Target, a bacterial PadR N-terminal domain-containing transcription regulator: MAEDKGLQKSTATTLVLVVLLDGARHGYDIAREVERRSENRLMFSHGTLYPVLYALEKSGDLESCWEQPIGERKRRVYALTDSGRREAEKAIAEWREFSTAMSKVIGANGHEQPA

Starting design, a 68-residue minibinder: SESLRERFFRIFRRVRRRLPRSLYRRFLEIFESIFSSMVEELGPGNVTDDLLEEIAQSAEKEVEDEEQ

Computed backbone of the complex, before any changes:
Amino acid sequence: MAEDKGLQKSTATTLVLVVLLDGARHGYDIAREVERRSENRLMFSHGTLYPVLYALEKSGDLESCWEQPIGERKRRVYALTDSGRREAEKAIAEWREFSTAMSKVIGANGHEQPA
Amino acid sequence: SESLRERFFRIFRRVRRRLPRSLYRRFLEIFESIFSSMVEELGPGNVTDDLLEEIAQSAEKEVEDEEQ
Repeated sequence: MAEDKGLQKSTATTLVLVVLLDGARHGYDIAREVERRSENRLMFSHGTLYPVLYALEKSGDLESCWEQPIGERKRRVYALTDSGRREAEKAIAEWREFSTAMSKVIGANGHEQPA
Repeated sequence: SESLRERFFRIFRRVRRRLPRSLYRRFLEIFESIFSSMVEELGPGNVTDDLLEEIAQSAEKEVEDEEQ
């Protein structure tokens, strides 16, 4: 994180939606899951995650509530709404199309595949 | 009525009671960073106690994970 300021807001938004397709999570755990899946190559800066969560909840793509198991501190849990699930699926499809297009351009330059 | 700054420090002091003193500075750094970003994005009137509680818990978790 020292020289990299973290994810751009639009990328962070997509990653939050995608992680939550697997189920509801506490806010901090969303960021940690992105880091885990990417082997720490995609990392949230401190100021990125919560503004994204706020914006997605305000737009209706997320919902949240406090959970408090007996004998534990309350924690905020985030989940996709139906709208959020559709946005996540759309974002995945768009990335796959982009990735395919990029591969075609990259492959046209050389006769070797990236390793 | 309690100012936003007073609410921030009330929550900071409550959470630091659960932390070793060696982590107070690091916890404050992370908590302040998230807080400042939320104030900038939302405006001070939209930074609720619920939001402050959540970001403080996130900062607490992060310092605990860093200590590992």

The site combines helical target residues (K9, G27, Y28, R32, L49, Y50, P51, Y54), strand residues (W66, R75, R76, Y78) and loop residues (H46, G47, R73, K74) into a largely aromatic and basic surface. Binder helix 2 runs across target H46, G47, Y50, P51 and Y54, while helix 3 reaches from target W66 past Y50 to Y28. All structures and binding outcomes described here are computed predictions, and none has been measured.

Substitutions are made in the binder. Each trial is compared with the parent sequence, the best design up to that point, and only those that improve on it are carried forward.

## Trial 1: R18K

Binder R18, in helix 1, lies near the similarly charged target R73. With lysine here, the design is predicted to bind more weakly. K18 keeps a positive charge beside R73, so any repulsion probably persists, and binder E62 gains packing against target H46. These contacts do not explain the decline.

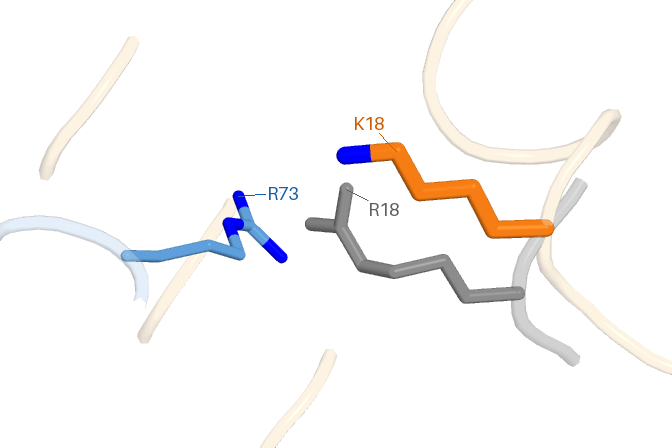
R18K near target R73, with the old side chain in gray, the new one in orange and target residues in blue. Here and below, any dashes link polar atoms that lie close in one sampled model; only those that persist from model to model count as bonds in the text.

## Trial 2: S58H

In helix 3, binder S58 hydrogen-bonds to target Y50. Histidine is predicted to be beneficial, and S58H enters the parent sequence. H58 retains the hydrogen bond and rests against both target Y28 and Y50, suggesting that its ring fills space that serine leaves open. Elsewhere, binder E53 and Q57 pick up contacts with target R73 and binder E62 packs against target H46, while binder S37 loses its hydrogen bond to the target backbone.

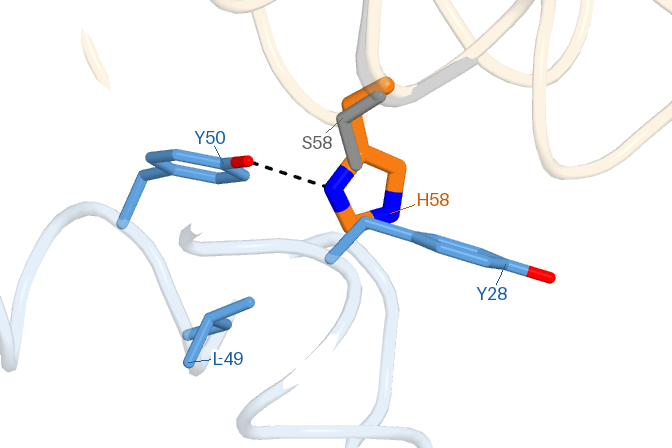
S58H with target Y28, L49 and Y50.

## Trial 3: Q57E

Binder Q57, in helix 3, leans against target R73 and hydrogen-bonds to the backbone of target K74. Predicted binding is much weaker with glutamate. E57 forms salt bridges with target R73 and R75, as does binder D65 with target R32, but the backbone bond disappears. Glutamine's amide can donate a hydrogen bond whereas a carboxylate cannot, which may matter more than charge pairing.

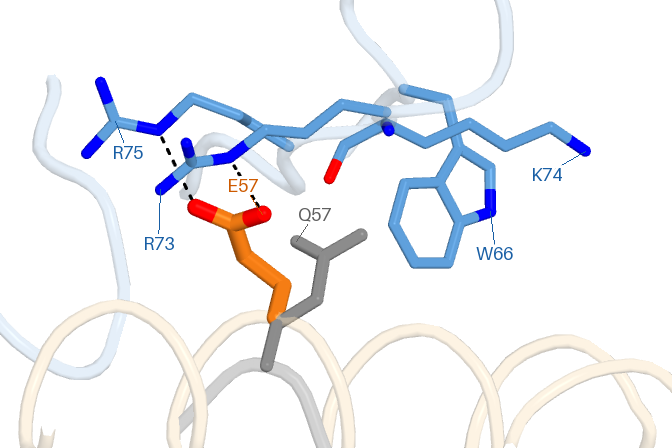
Q57E among target W66, R73, K74 and R75.

## Trial 4: K61E

This substitution reverses the charge of binder K61, a helix 3 residue lying against target Y28. It is predicted to be strongly deleterious. E61 keeps the Y28 contact and pairs with target R75, but also approaches the acidic target D29. Binder D65 gains a salt bridge to target R32, while binder E53 loses its own to target R73. Repulsion from D29 plausibly contributes.

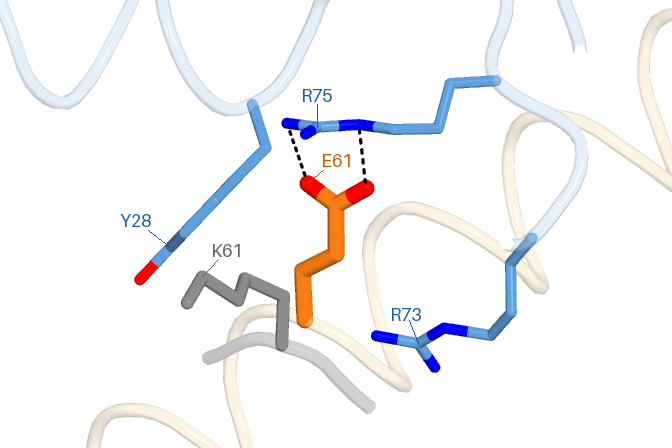
K61E with target Y28, R73 and R75.

## Trial 5: S37T

Binder S37, in helix 2, sits against target G47. The threonine variant underperforms in silico. T37 still meets G47 and binder D65 pairs with target R32, but binder S33 and Q57 lose their packing against target H46 and R73, respectively. The added methyl group may be awkward so close to the target backbone.

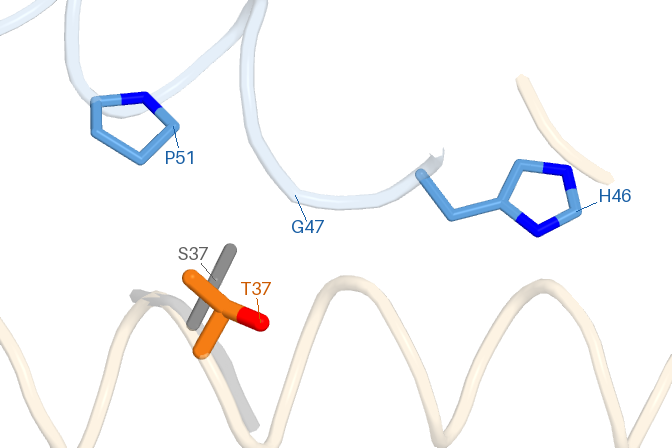
S37T beside target H46, G47 and P51.

## Trial 6: E54Y

From helix 3, binder E54 nestles among target Y50, R76 and Y78 and hydrogen-bonds to Y78. Tyrosine is predicted to be very harmful. The variant cannot be placed reliably on the target, so its contacts are unknown. A bulky ring probably does not fit the space that glutamate occupies.

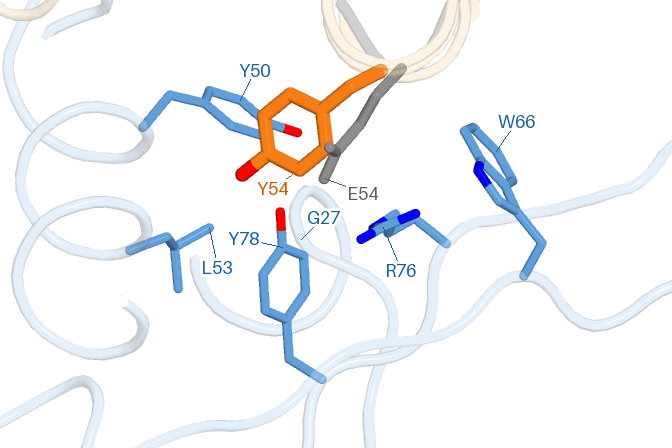
E54Y laid onto the parent's pose, with target G27, Y50, L53, W66, R76 and Y78.

## Trial 7: S33K

Binder S33, in helix 2, contacts target H46. Lysine at this position gives weaker predicted binding. K33 still touches H46, binder E54 gains a salt bridge to target R76, and binder R14 comes near the like-charged target R73. Extra positive charge may suit this basic site poorly, although the contacts offer no clear cause.

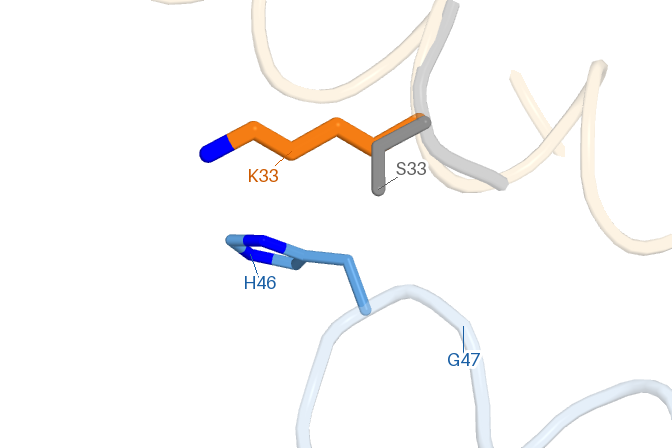
S33K next to target H46 and G47.

## Trial 8: E62L

Binder E62, in helix 3, touches target Y28 and H46 and hydrogen-bonds to the latter. The leucine variant is predicted to bind more weakly. L62 retains only the Y28 contact; binder D65 also stops packing against that ring, and binder E53 loses its salt bridge to target R73. The position seems to need a polar tip to engage H46.

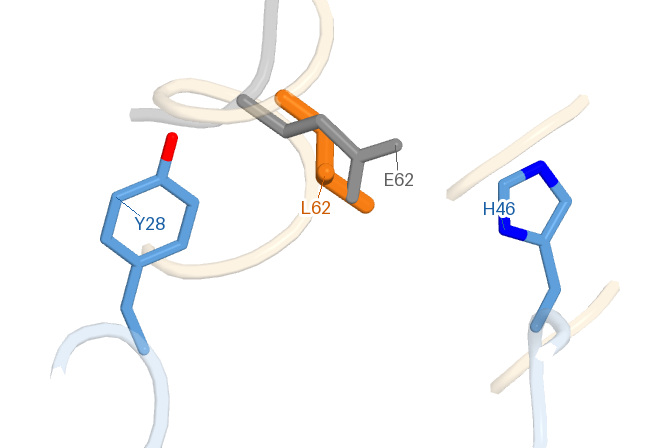
E62L with target Y28 and H46.

## Trial 9: R26Y

Binder R26, in helix 2, only grazes target H46. Replacing it with tyrosine makes predicted binding far weaker. No dependable binding arrangement emerges, and so marginal a contact does not account for the effect. Arginine might instead support the binder's own fold or charge balance.

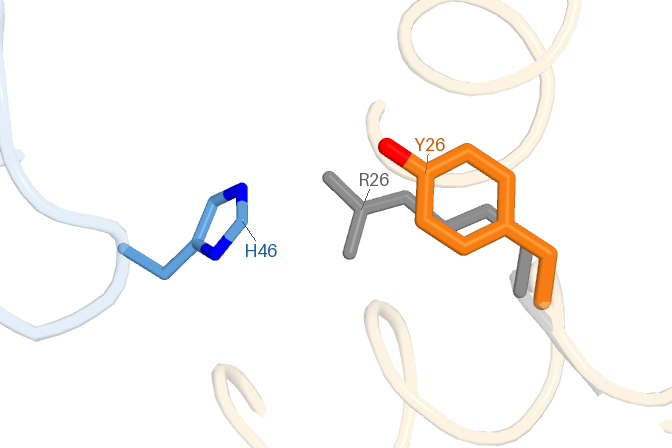
R26Y laid onto the parent's pose, with target H46.

## Trial 10: D50H

In helix 3, binder D50 lies against target W66 and hydrogen-bonds to it. Histidine is predicted to be highly deleterious. The binder adopts a different pose, in which H50 has no consistent target partner. Aspartate is a good acceptor for the tryptophan ring NH, and this interaction may hold the helix in place.

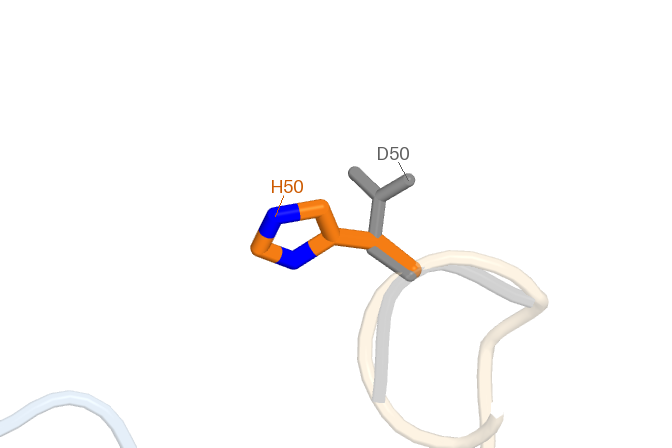
D50H, with the parent binder laid onto the new pose and no target residue near enough to draw.

## Trial 11: I30E and L42M

Both positions lie in binder helix 2, where I30 meets target H46 and L42 meets target Y54. The double variant underperforms by a wide margin in silico. Both contacts survive, and E30 adds a hydrogen bond to H46. Partly burying a charge or introducing a more flexible side chain could be costly, but the two effects cannot be separated.

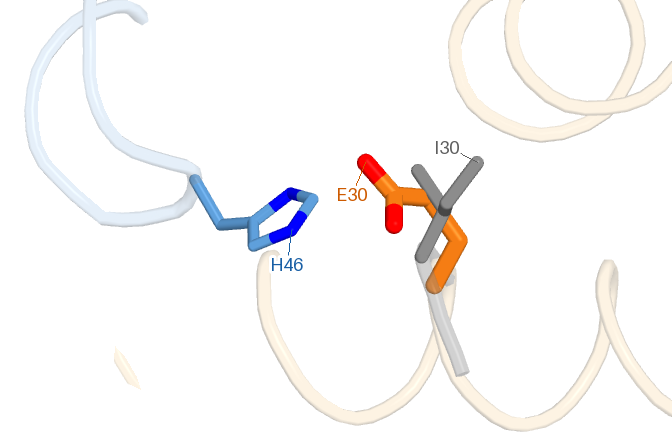
I30E beside target H46.

## Trial 12: R18Q and K61Q

Glutamine replaces both binder R18, near target R73, and binder K61, against target Y28. The design is predicted to bind more tightly, and both substitutions join S58H in the parent sequence. Q18 only brushes R73, with no like-charge pairing, and Q61 keeps the Y28 contact. Binder E53 and Q57 lose their interactions with R73. Less positive charge facing a basic surface is a plausible explanation, though neither substitution can be credited alone.

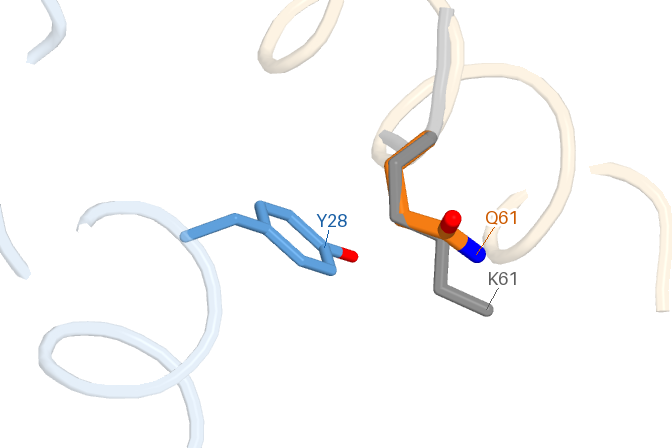
K61Q beside target Y28.

## Trial 13: I34V and S37D

In helix 2, binder I34 spans target H46 and Y50, while binder S37 rests on target G47. Together, the substitutions are predicted to be very harmful. D37 gains a hydrogen bond to the G47 backbone, but the shorter V34 no longer reaches Y50, and binder S33 comes away from H46. Lost packing, a charge close to the target backbone, or both may be responsible.

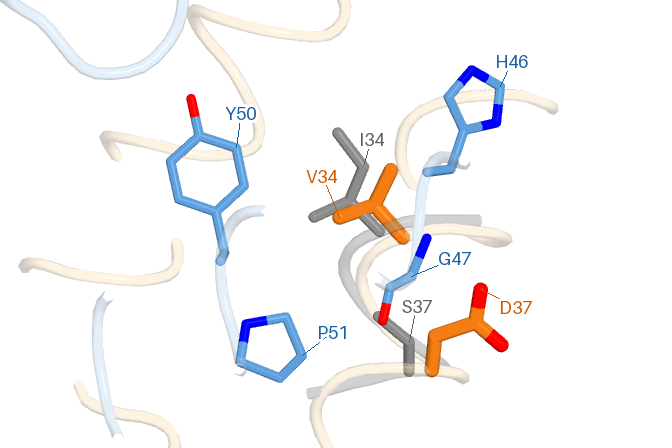
I34V and S37D with target H46, G47, Y50 and P51.

## Trial 14: Q57D

In the current parent sequence, binder Q57 still hydrogen-bonds to the backbone of target K74. With aspartate, the design is predicted to bind far more weakly. D57 exchanges that bond for salt bridges to target R73 and R75, and binder I55 loses contact with target Y50. The parallel with Q57E supports the inference that the amide's backbone bond is worth more than ion pairs here.

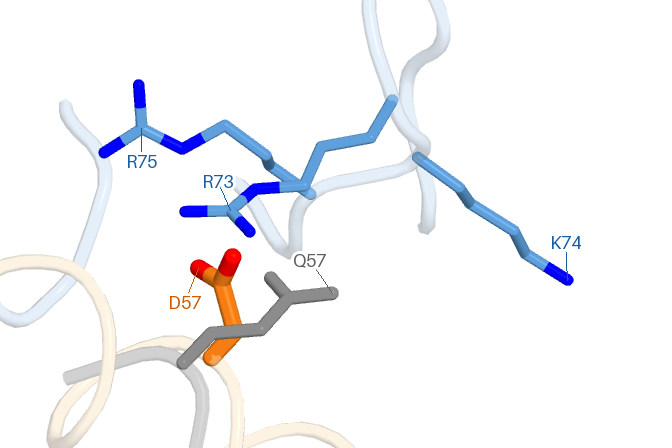
Q57D with target R73, K74 and R75.

## Trial 15: Q61M

Binder Q61 lies against target Y28. Methionine underperforms in silico, although it preserves this contact and binder E54 gains packing against target W66. The contacts give no direct explanation, but a nonpolar side chain may be less suited to the charged target residues nearby.

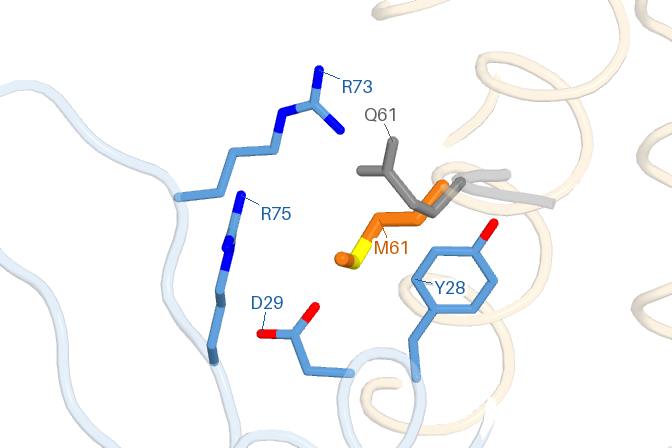
Q61M among target Y28, D29, R73 and R75.

## Trial 16: I34H

Binder I34 supplies hydrophobic contact with target H46 and Y50. Predicted binding is much weaker with histidine. H34 touches both residues and adds a hydrogen bond to the H46 backbone, while binder M38 gains contact with target Y54 and binder R14 nears target R73. A flat, polar ring probably fits this space less well than isoleucine, despite the added bond.

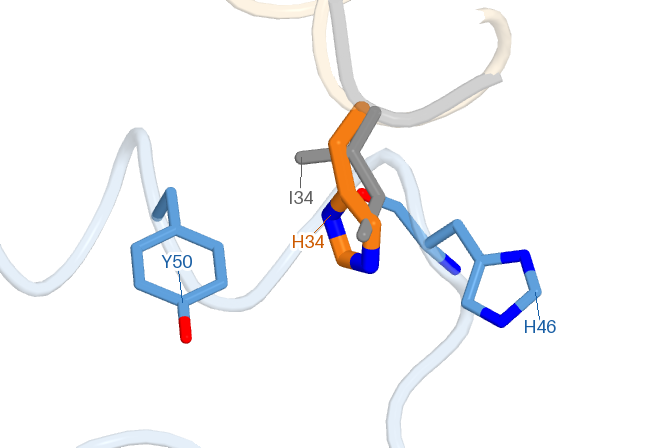
I34H with target H46 and Y50.

## Trial 17: I55M

Binder I55, in helix 3, also abuts target Y50. Methionine is predicted to be deleterious. M55 makes no persistent contact with the target, suggesting that the stiffer, branched isoleucine is better at holding a hydrophobic surface against the ring.

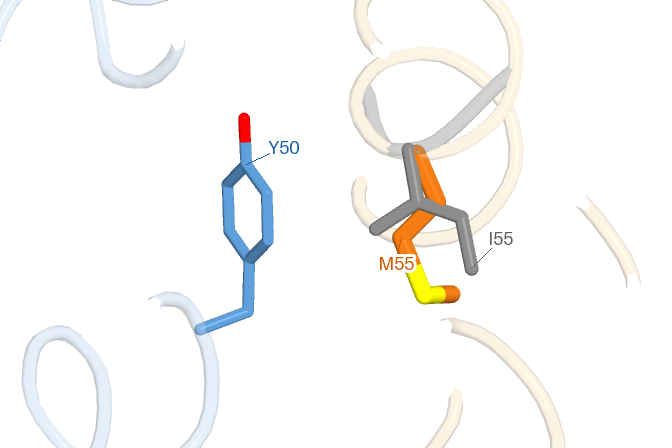
I55M near target Y50.

## Trial 18: Q61T

Threonine shortens the side chain at binder position 61, where glutamine contacts target Y28. The variant is predicted to bind more weakly. T61 retains that contact and hydrogen-bonds to target R75, but neighboring binder E62 stops packing against target H46. Threonine's branching close to the backbone is less favorable in helices and may disturb this stretch.

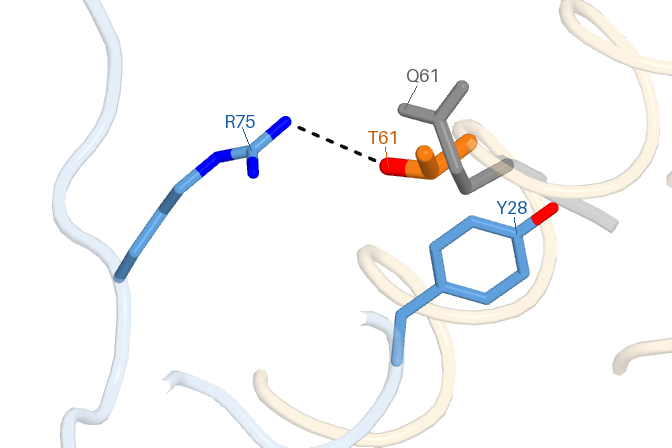
Q61T with target Y28 and R75.

## Trial 19: L42I

Binder L42, in helix 2, rests against target Y54. The isoleucine variant outperforms the parent sequence in silico and is retained. I42 keeps the contact, binder M38 also engages target Y54, and binder S37 recovers its hydrogen bond to the target G47 backbone. The altered branching may let helix 2 settle more closely onto the site.

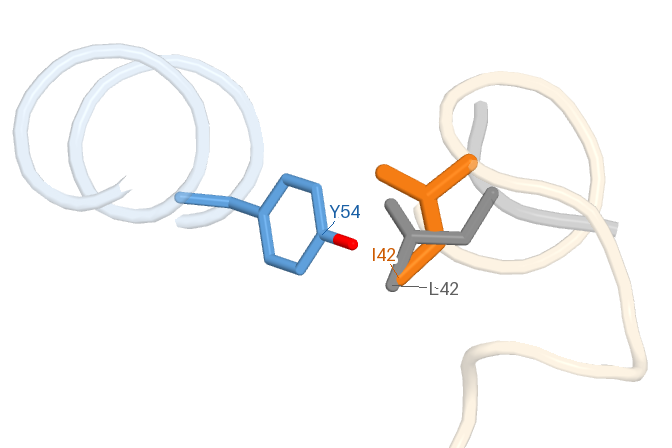
L42I beside target Y54.

## Final design and target preferences

The best design carries R18Q, L42I, S58H and K61Q. It is predicted to bind much more tightly than the starting design, and its interface is modelled with confidence.

Final sequence: SESLRERFFRIFRRVRRQLPRSLYRRFLEIFESIFSSMVEEIGPGNVTDDLLEEIAQHAEQEVEDEEQ

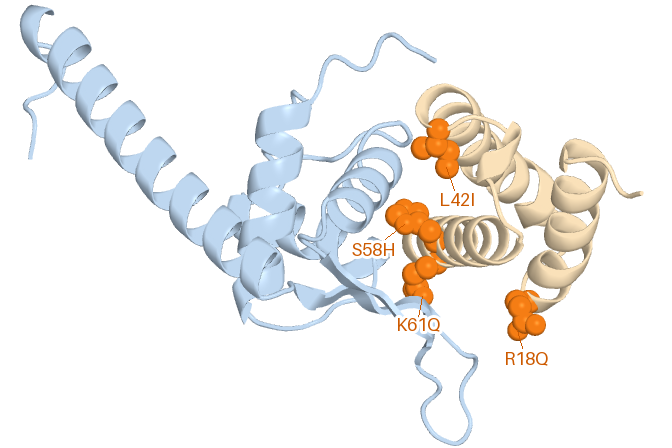
The final complex, with the target in pale blue, the binder in pale orange and side chains that differ from the start as orange spheres.

The predictions favor a binder that closely surrounds the target's aromatic residues. Target Y50 is central, met by binder I34, M38, E54, I55 and H58. Among the residues tried, isoleucine is preferred at binder positions 34 and 55, and at position 42 against target Y54. Position 58 benefits from a hydrogen-bonding ring that also reaches target Y28.

Around this core, the predictions favor specific polar partners: binder D50 for target W66, E54 for target Y78, E62 for target H46, the Q57 amide for the target K74 backbone, and a small S37 for target G47. Neutral glutamines at binder positions 18 and 61 are favored as a pair, and binder R26 and S33 are best kept.

The changes to avoid, on these predictions, are acids at binder positions 57 and 61, a bulky ring at 54, histidine at 34 or 50, and nonpolar replacements at 61 or 62. Although the site is basic, an added salt bridge or hydrogen bond often accompanies weaker predicted binding, so preserving shape fit and existing hydrogen bonds appears to matter more.